# Tuning a nanobody against a halobacterial ArsR regulator

The target is an ArsR family transcriptional regulator from Halobacteria, possibly just one domain of it. The site spans strands, helices and loops, mixing charged side chains with hydrophobic ones.

Target sequence: MDPTSSQRYRRHSREDPRHETFQDDDVIQRVLEPLDDPDCLEILDAIDEEPLSAREIAETCDLPLSTSYRKLELLVDAGIVAQGVRLSSSGSHTSEYERLVDDVKLSVTPDGFTLRISRRDVDRR

Starting nanobody: QVQLVESGGGLVQAEGSLRLSCLVSGDIFSNSALGWYRQAPGKQREFVARIYGGVFISYADSVRGRFTISKDNSKKTLYLQMGSLQPEDTAVYYCRLDARSGYWGQGTQVTVSS

Every structure and binding outcome here is computed, and nothing has been measured. Numbering runs sequentially along each chain, with no antibody scheme. Swaps are always in the binder, and each step builds on the running best, initially the starting nanobody.

## Step 1: Y52H+S58R+D98G

This variant is predicted to associate far less readily than the running best. In the binder's CDR2, Tyr52 hydrogen-bonds to target Glu20 and Arg119, and Ser58 also bonds to that glutamate. The variant has no reliable placement, so disruption of this network is only a guess.

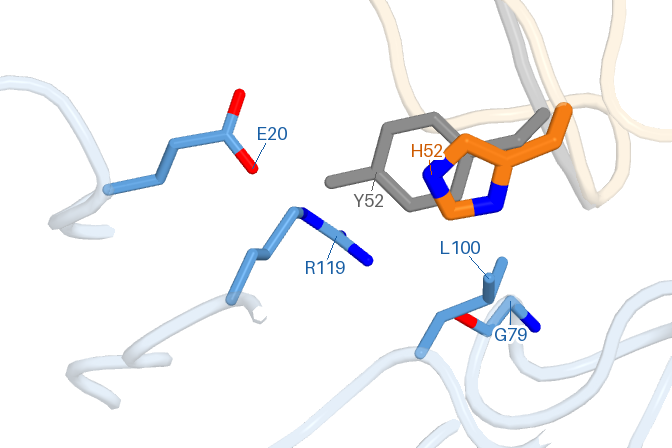
Y52H beside target Glu20 and Arg119, with the old side chain gray, the new one orange and target residues blue. In every panel, a dashed line is a polar contact in that particular model; the text goes by what most predictions agree on, which may be fewer bonds.

## Step 2: G53Y+F56L+D98F

The predicted effect is strongly unfavorable. Binder Phe56 normally sits against target Phe22, Val27, Val31 and Ala78, while binder Gly53 skims target Val76. Leucine may underfill that hydrophobic patch, or tyrosine may crowd the loop, but the modelled complex is too uncertain to say.

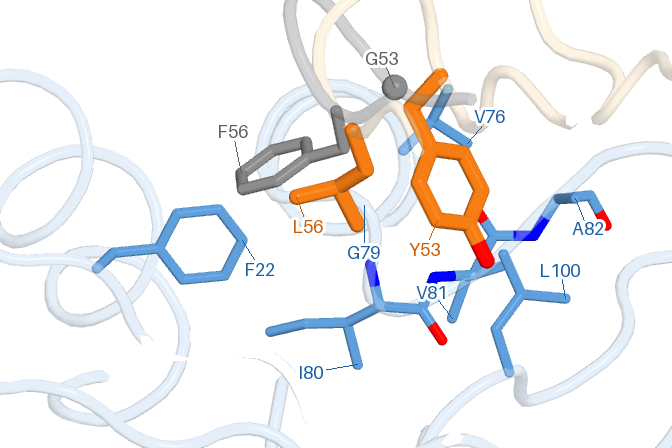
F56L and G53Y overlaid on the earlier pose, near target Phe22, Val76 and Gly79.

## Step 3: D98I

At a quick pass, D98I seems binding-neutral in the prediction. Either side chain at this CDR3 position only grazes target Val122, suggesting that the aspartate's charge contributes little. The swap is not kept.

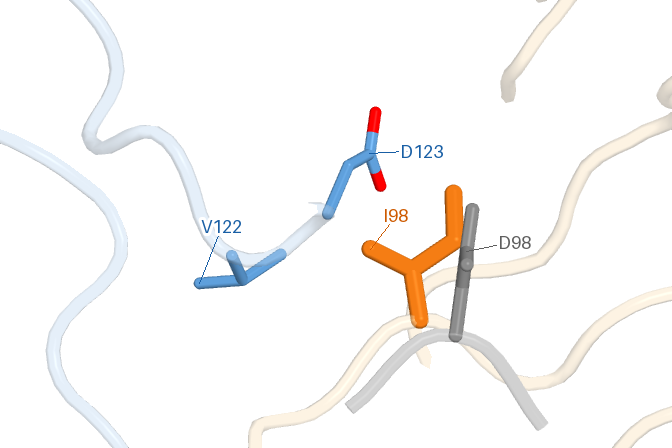
D98I beside target Val122 and Asp123.

## Step 4: R96Q+D98T+Y103R

The computed binding outlook is strongly negative. In CDR3, Gln96 removes a positive charge near target Arg125, Thr98 makes only glancing contacts, and Arg103 rests on target Leu87. These look harmless, but the nanobody shifts and its Tyr52 leaves target Gly79. No single swap can be blamed.

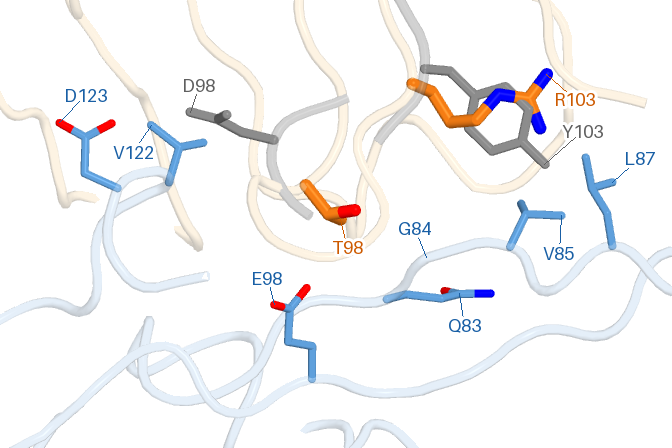
Y103R and D98T with target Gln83, Leu87 and Glu98.

## Step 5: I28F+N31T+G53Q

This set is worth a look because it sharply impairs predicted binding. In CDR1, Ile28 lies against target Gln83 and Val85, and Asn31 hydrogen-bonds to that glutamine, including backbone to backbone. Added bulk or branching could disturb this fit, though no dependable pose emerges.

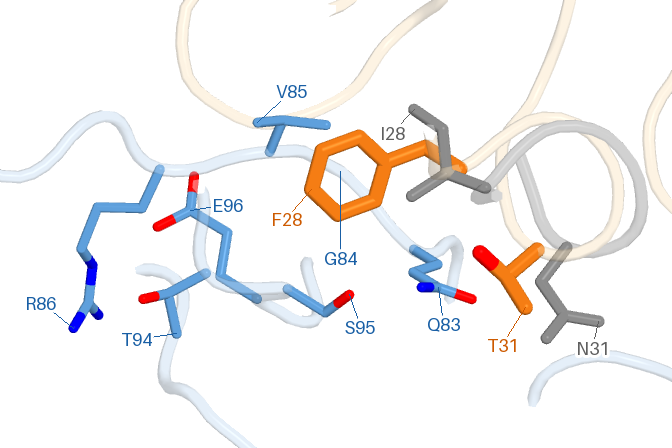
I28F and N31T overlaid on the earlier pose, near target Gln83 and Val85.

## Step 6: R50N+Y52T+S101Q

The variant is expected to associate much less readily than the running best. Binder Arg50 and Tyr52 both lean on target Arg119, and shorter polar replacements may not reach it. Binder Ser101 has little contact to lose. The new contacts cannot be modelled reliably.

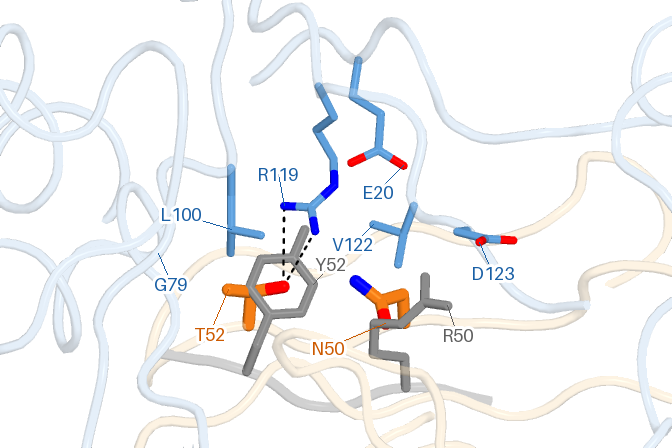
Y52T and R50N with target Glu20 and Arg119.

## Step 7: Y52I+D98I+A99G

The predicted effect is favorable. Binder Ile52 gives up tyrosine's hydrogen bonds but adds hydrophobic contact with target Leu100, while both CDR3 swaps stay peripheral. The nanobody shifts, its Arg50 forming a salt bridge with target Glu20 and its Phe47 meeting target Pro17. D98I alone looks neutral, which points to the other swaps or the combination. All three carry forward.

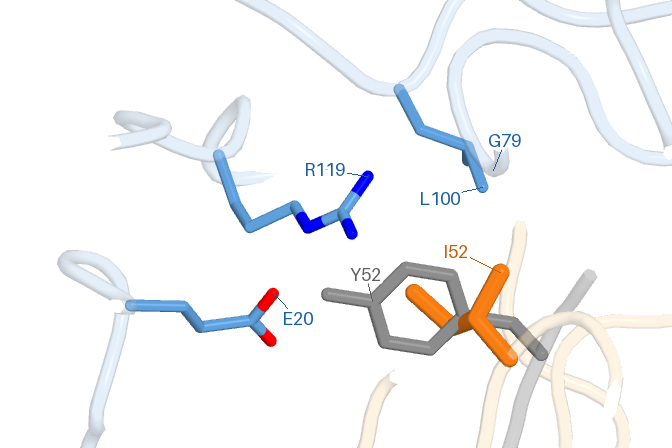
Y52I among target Glu20, Gly79, Leu100 and Arg119.

## Step 8: I98R

On a quick pass, I98R seems to hurt predicted binding badly. Where isoleucine merely brushes target Val122, arginine presses against it and forms a salt bridge with target Glu98. However, the pose moves: binder Arg96 loses its bridge to target Asp123, and binder Arg100 its backbone bond to target Glu98. The new contacts apparently do not repay the rearrangement.

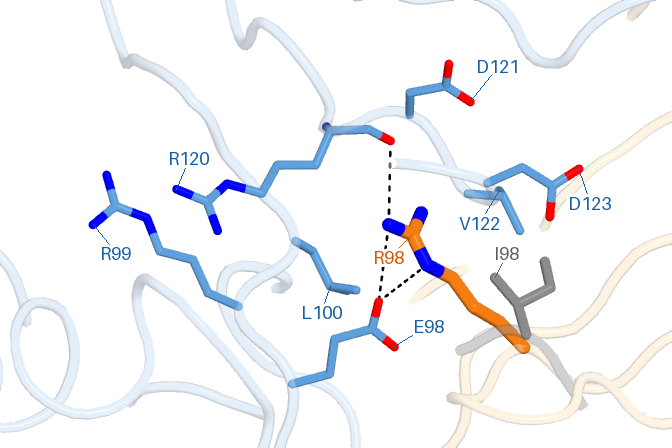
I98R with target Glu98, Leu100, Arg120 and Val122.

## Step 9: S58A

The computed outlook is positive. Alanine at this CDR2 position keeps contact with target Pro17 and drops serine's hydrogen bond to target Glu20. That glutamate already pairs with binder Arg50, so the hydroxyl may not earn back the cost of shedding its water. S58A carries forward.

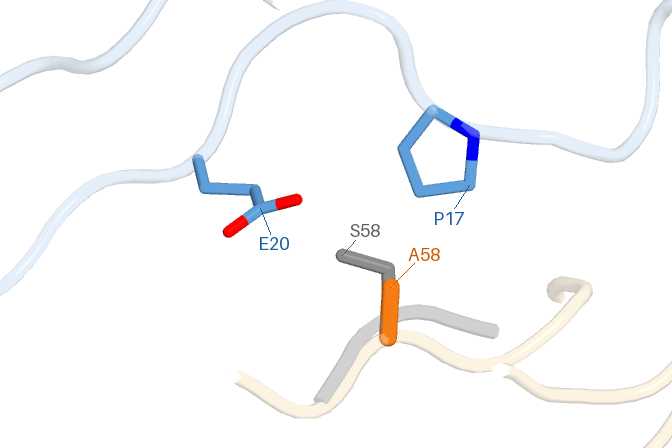
S58A beside target Pro17 and Glu20.

## Step 10: A33E

A33E deserves a look because it impairs predicted binding. Both side chains at this CDR1 position only skim target Ala82 and Leu100, nonpolar neighbors that offer a carboxylate no partner. That mismatch may be the cost, along with the lost bridge from binder Arg96 to target Asp123.

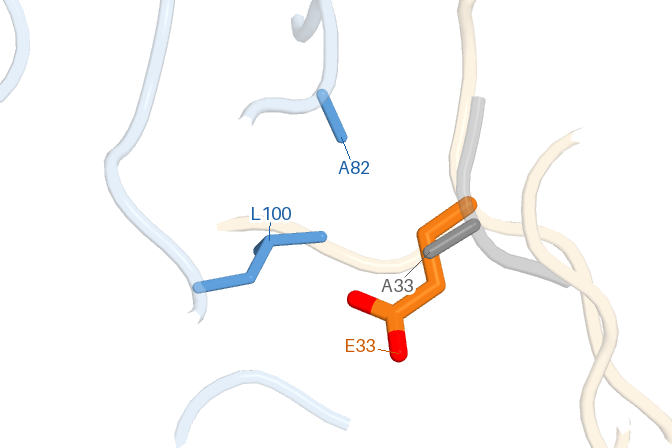
A33E beside target Ala82 and Leu100.

## Step 11: N31D+G53S+Y103F

This variant is predicted to associate far less readily than the running best. Binder Asp31 retains the backbone pairing with target Gln83 but loses asparagine's other hydrogen bond. Binder Ser53 bonds to the backbone of target Val76 and Asp77, and binder Phe103 meets target Val85 and His93. These gains may be outweighed as binder Phe47 and Arg50 lose interactions with target Asp16.

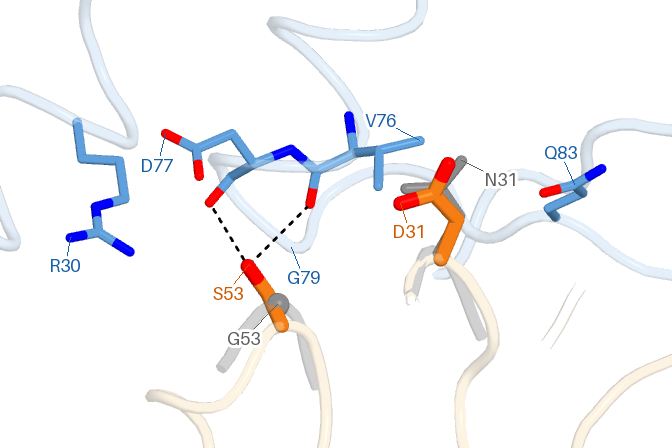
N31D and G53S with target Val76, Asp77 and Gln83.

## Step 12: N31D+R96S+R100L

The modelled effect on binding is unfavorable. Binder Asp31 now leaves target Gln83 for a salt bridge with target Arg30, landing near the target's like-charged Asp77. In CDR3, Ser96 loses the bridge to target Asp123, and Leu100 keeps its backbone bond to target Glu98 but releases target Glu49 and Pro51. A more negative binder plausibly suits these acidic surroundings poorly.

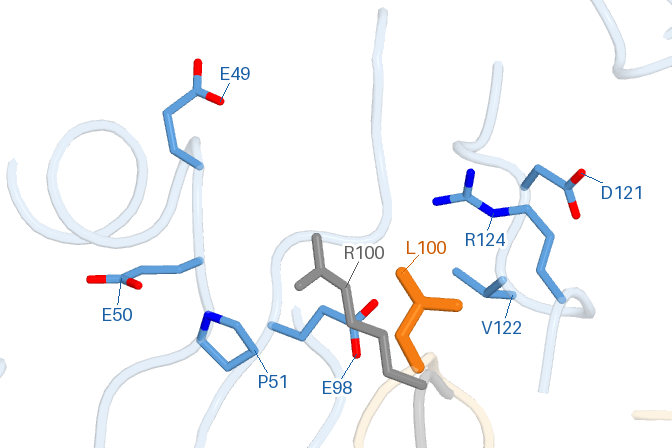
R100L with target Glu49, Pro51 and Glu98.

## Step 13: S30R+S32A+Y103M

At first pass, these swaps seem to help predicted binding. In CDR1, Ser30 has no stable partner, whereas arginine reaches target Glu73 and Asp77, acids one helical turn apart. Binder Ala32 gives up a hydrogen bond to target Gln83. In CDR3, flexible Met103 settles against target Val85 and His93, where tyrosine makes little contact. All three carry forward, with their separate contributions unknown.

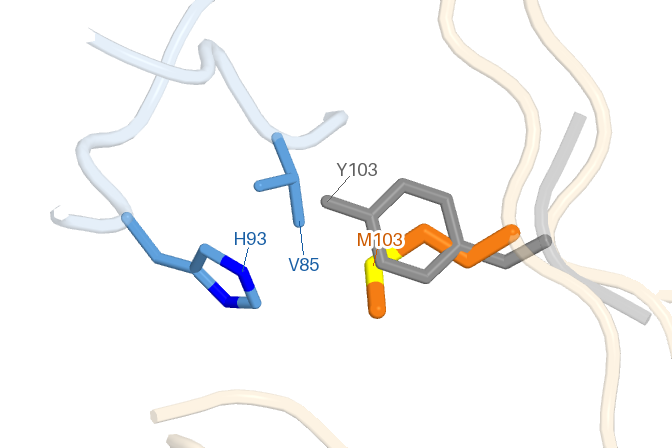
Y103M beside target Val85 and His93.

## Step 14: I28T+N31L+F56Y

The predicted outlook is strongly negative. Binder Thr28 still touches target Gln83, but binder Leu31 keeps only the backbone hydrogen bond to it. Binder Tyr56 bonds to the backbone of target Ala78 and loses target Val27, Val31 and Ile117 as the pose shifts. A hydroxyl seems ill-suited to this greasy patch.

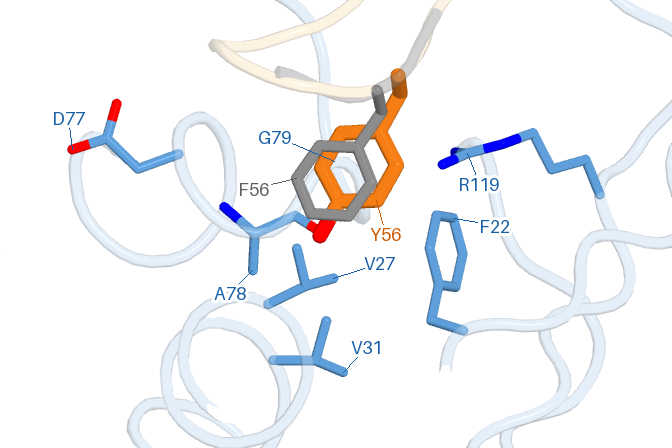
F56Y with target Phe22, Val27, Val31 and Ala78.

## Step 15: I52Y+I57T+M103Y

This combination merits a look because it weakens predicted binding. Binder Tyr52 regains its hydrogen bonds to target Glu20 and Arg119, while nearby binder Thr57 hardly engages. Binder Tyr103 trades target Val85 and His93 for Leu87, and binder Arg30 loses its bridge to target Glu73. The restored bonds apparently cannot cover those losses.

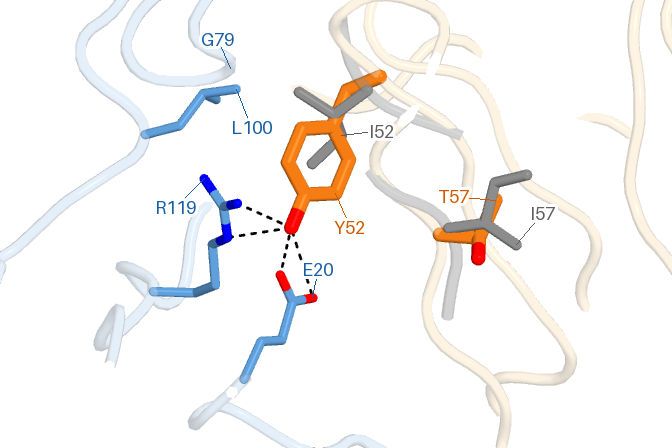
I52Y and I57T with target Glu20, Leu100 and Arg119.

## Step 16: F56Y+R100K+S101M

The variant is expected to associate less readily than the running best. In CDR3, Lys100 preserves arginine's contacts and Met101 gains one with target Val85. Binder Tyr56 again bonds to target backbone while losing target Val27 and Ile117. That repetition makes F56Y the likeliest cause, though it is not isolated.

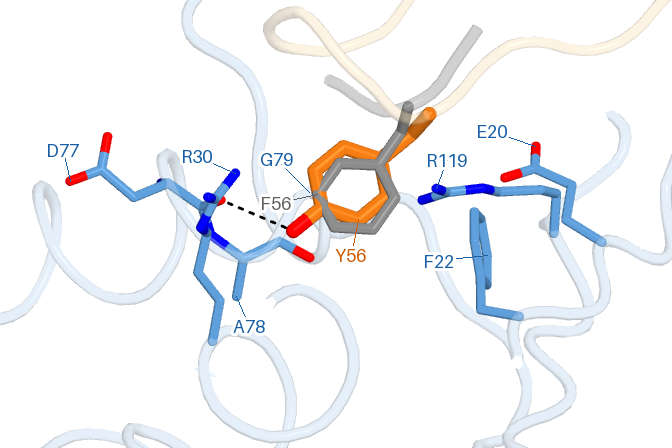
F56Y with target Phe22, Asp77, Ala78 and Gly79.

## Step 17: R50Y+L97Y+G99Y

The computed effect is strongly unfavorable. Binder Tyr50 hydrogen-bonds to target Glu20 but cannot replace arginine's salt bridges to target Asp16 and Glu20. In CDR3, Tyr97 loses leucine's contact with target Val85, while Tyr99 lodges against target Pro51, Glu96 and Glu98. Its bulk may drive the accompanying shift in pose.

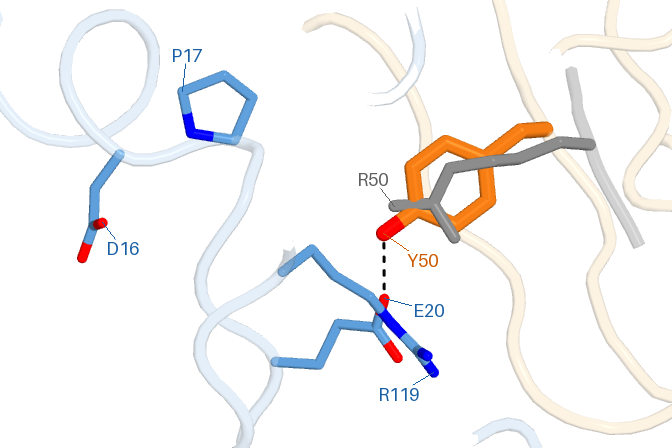
R50Y with target Asp16, Pro17, Glu20 and Arg119.

## The overall best design

The best design comes from step 13 and carries S30R+S32A+Y52I+S58A+D98I+A99G+Y103M. It is predicted to bind far better than the start, with a confidently modelled interface.

Final sequence: QVQLVESGGGLVQAEGSLRLSCLVSGDIFRNAALGWYRQAPGKQREFVARIIGGVFIAYADSVRGRFTISKDNSKKTLYLQMGSLQPEDTAVYYCRLIGRSGMWGQGTQVTVSS

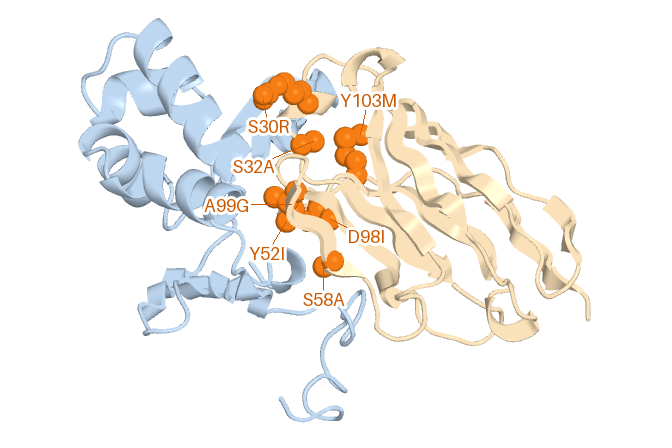
The whole final complex, with the target pale blue, the binder pale orange and side chains that differ from the start as orange spheres.

## What this target wants

The predictions favor positive charges placed opposite the target's acids: binder Arg30 at target Glu73 and Asp77, binder Arg50 at target Asp16 and Glu20, and binder Arg96 at target Asp123.

They also favor well-fitted nonpolar side chains. Binder Phe56 covers the patch around target Phe22, Val27 and Val31, binder Ile52 meets target Leu100, binder Ala58 meets target Pro17, and binder Leu97 and Met103 share target Val85. Binder Asn31 adds hydrogen bonds to target Gln83, as the backbone of binder Arg100 does to target Glu98.

Single swaps argue against arginine at binder position 98 and glutamate at 33. Combined swaps suggest, less firmly, avoiding tyrosine at 56, replacements for Asn31 or Arg50, and anything larger than glycine at 53. In these models, a new hydrogen bond or salt bridge is no guarantee of improvement, so check what it displaces elsewhere.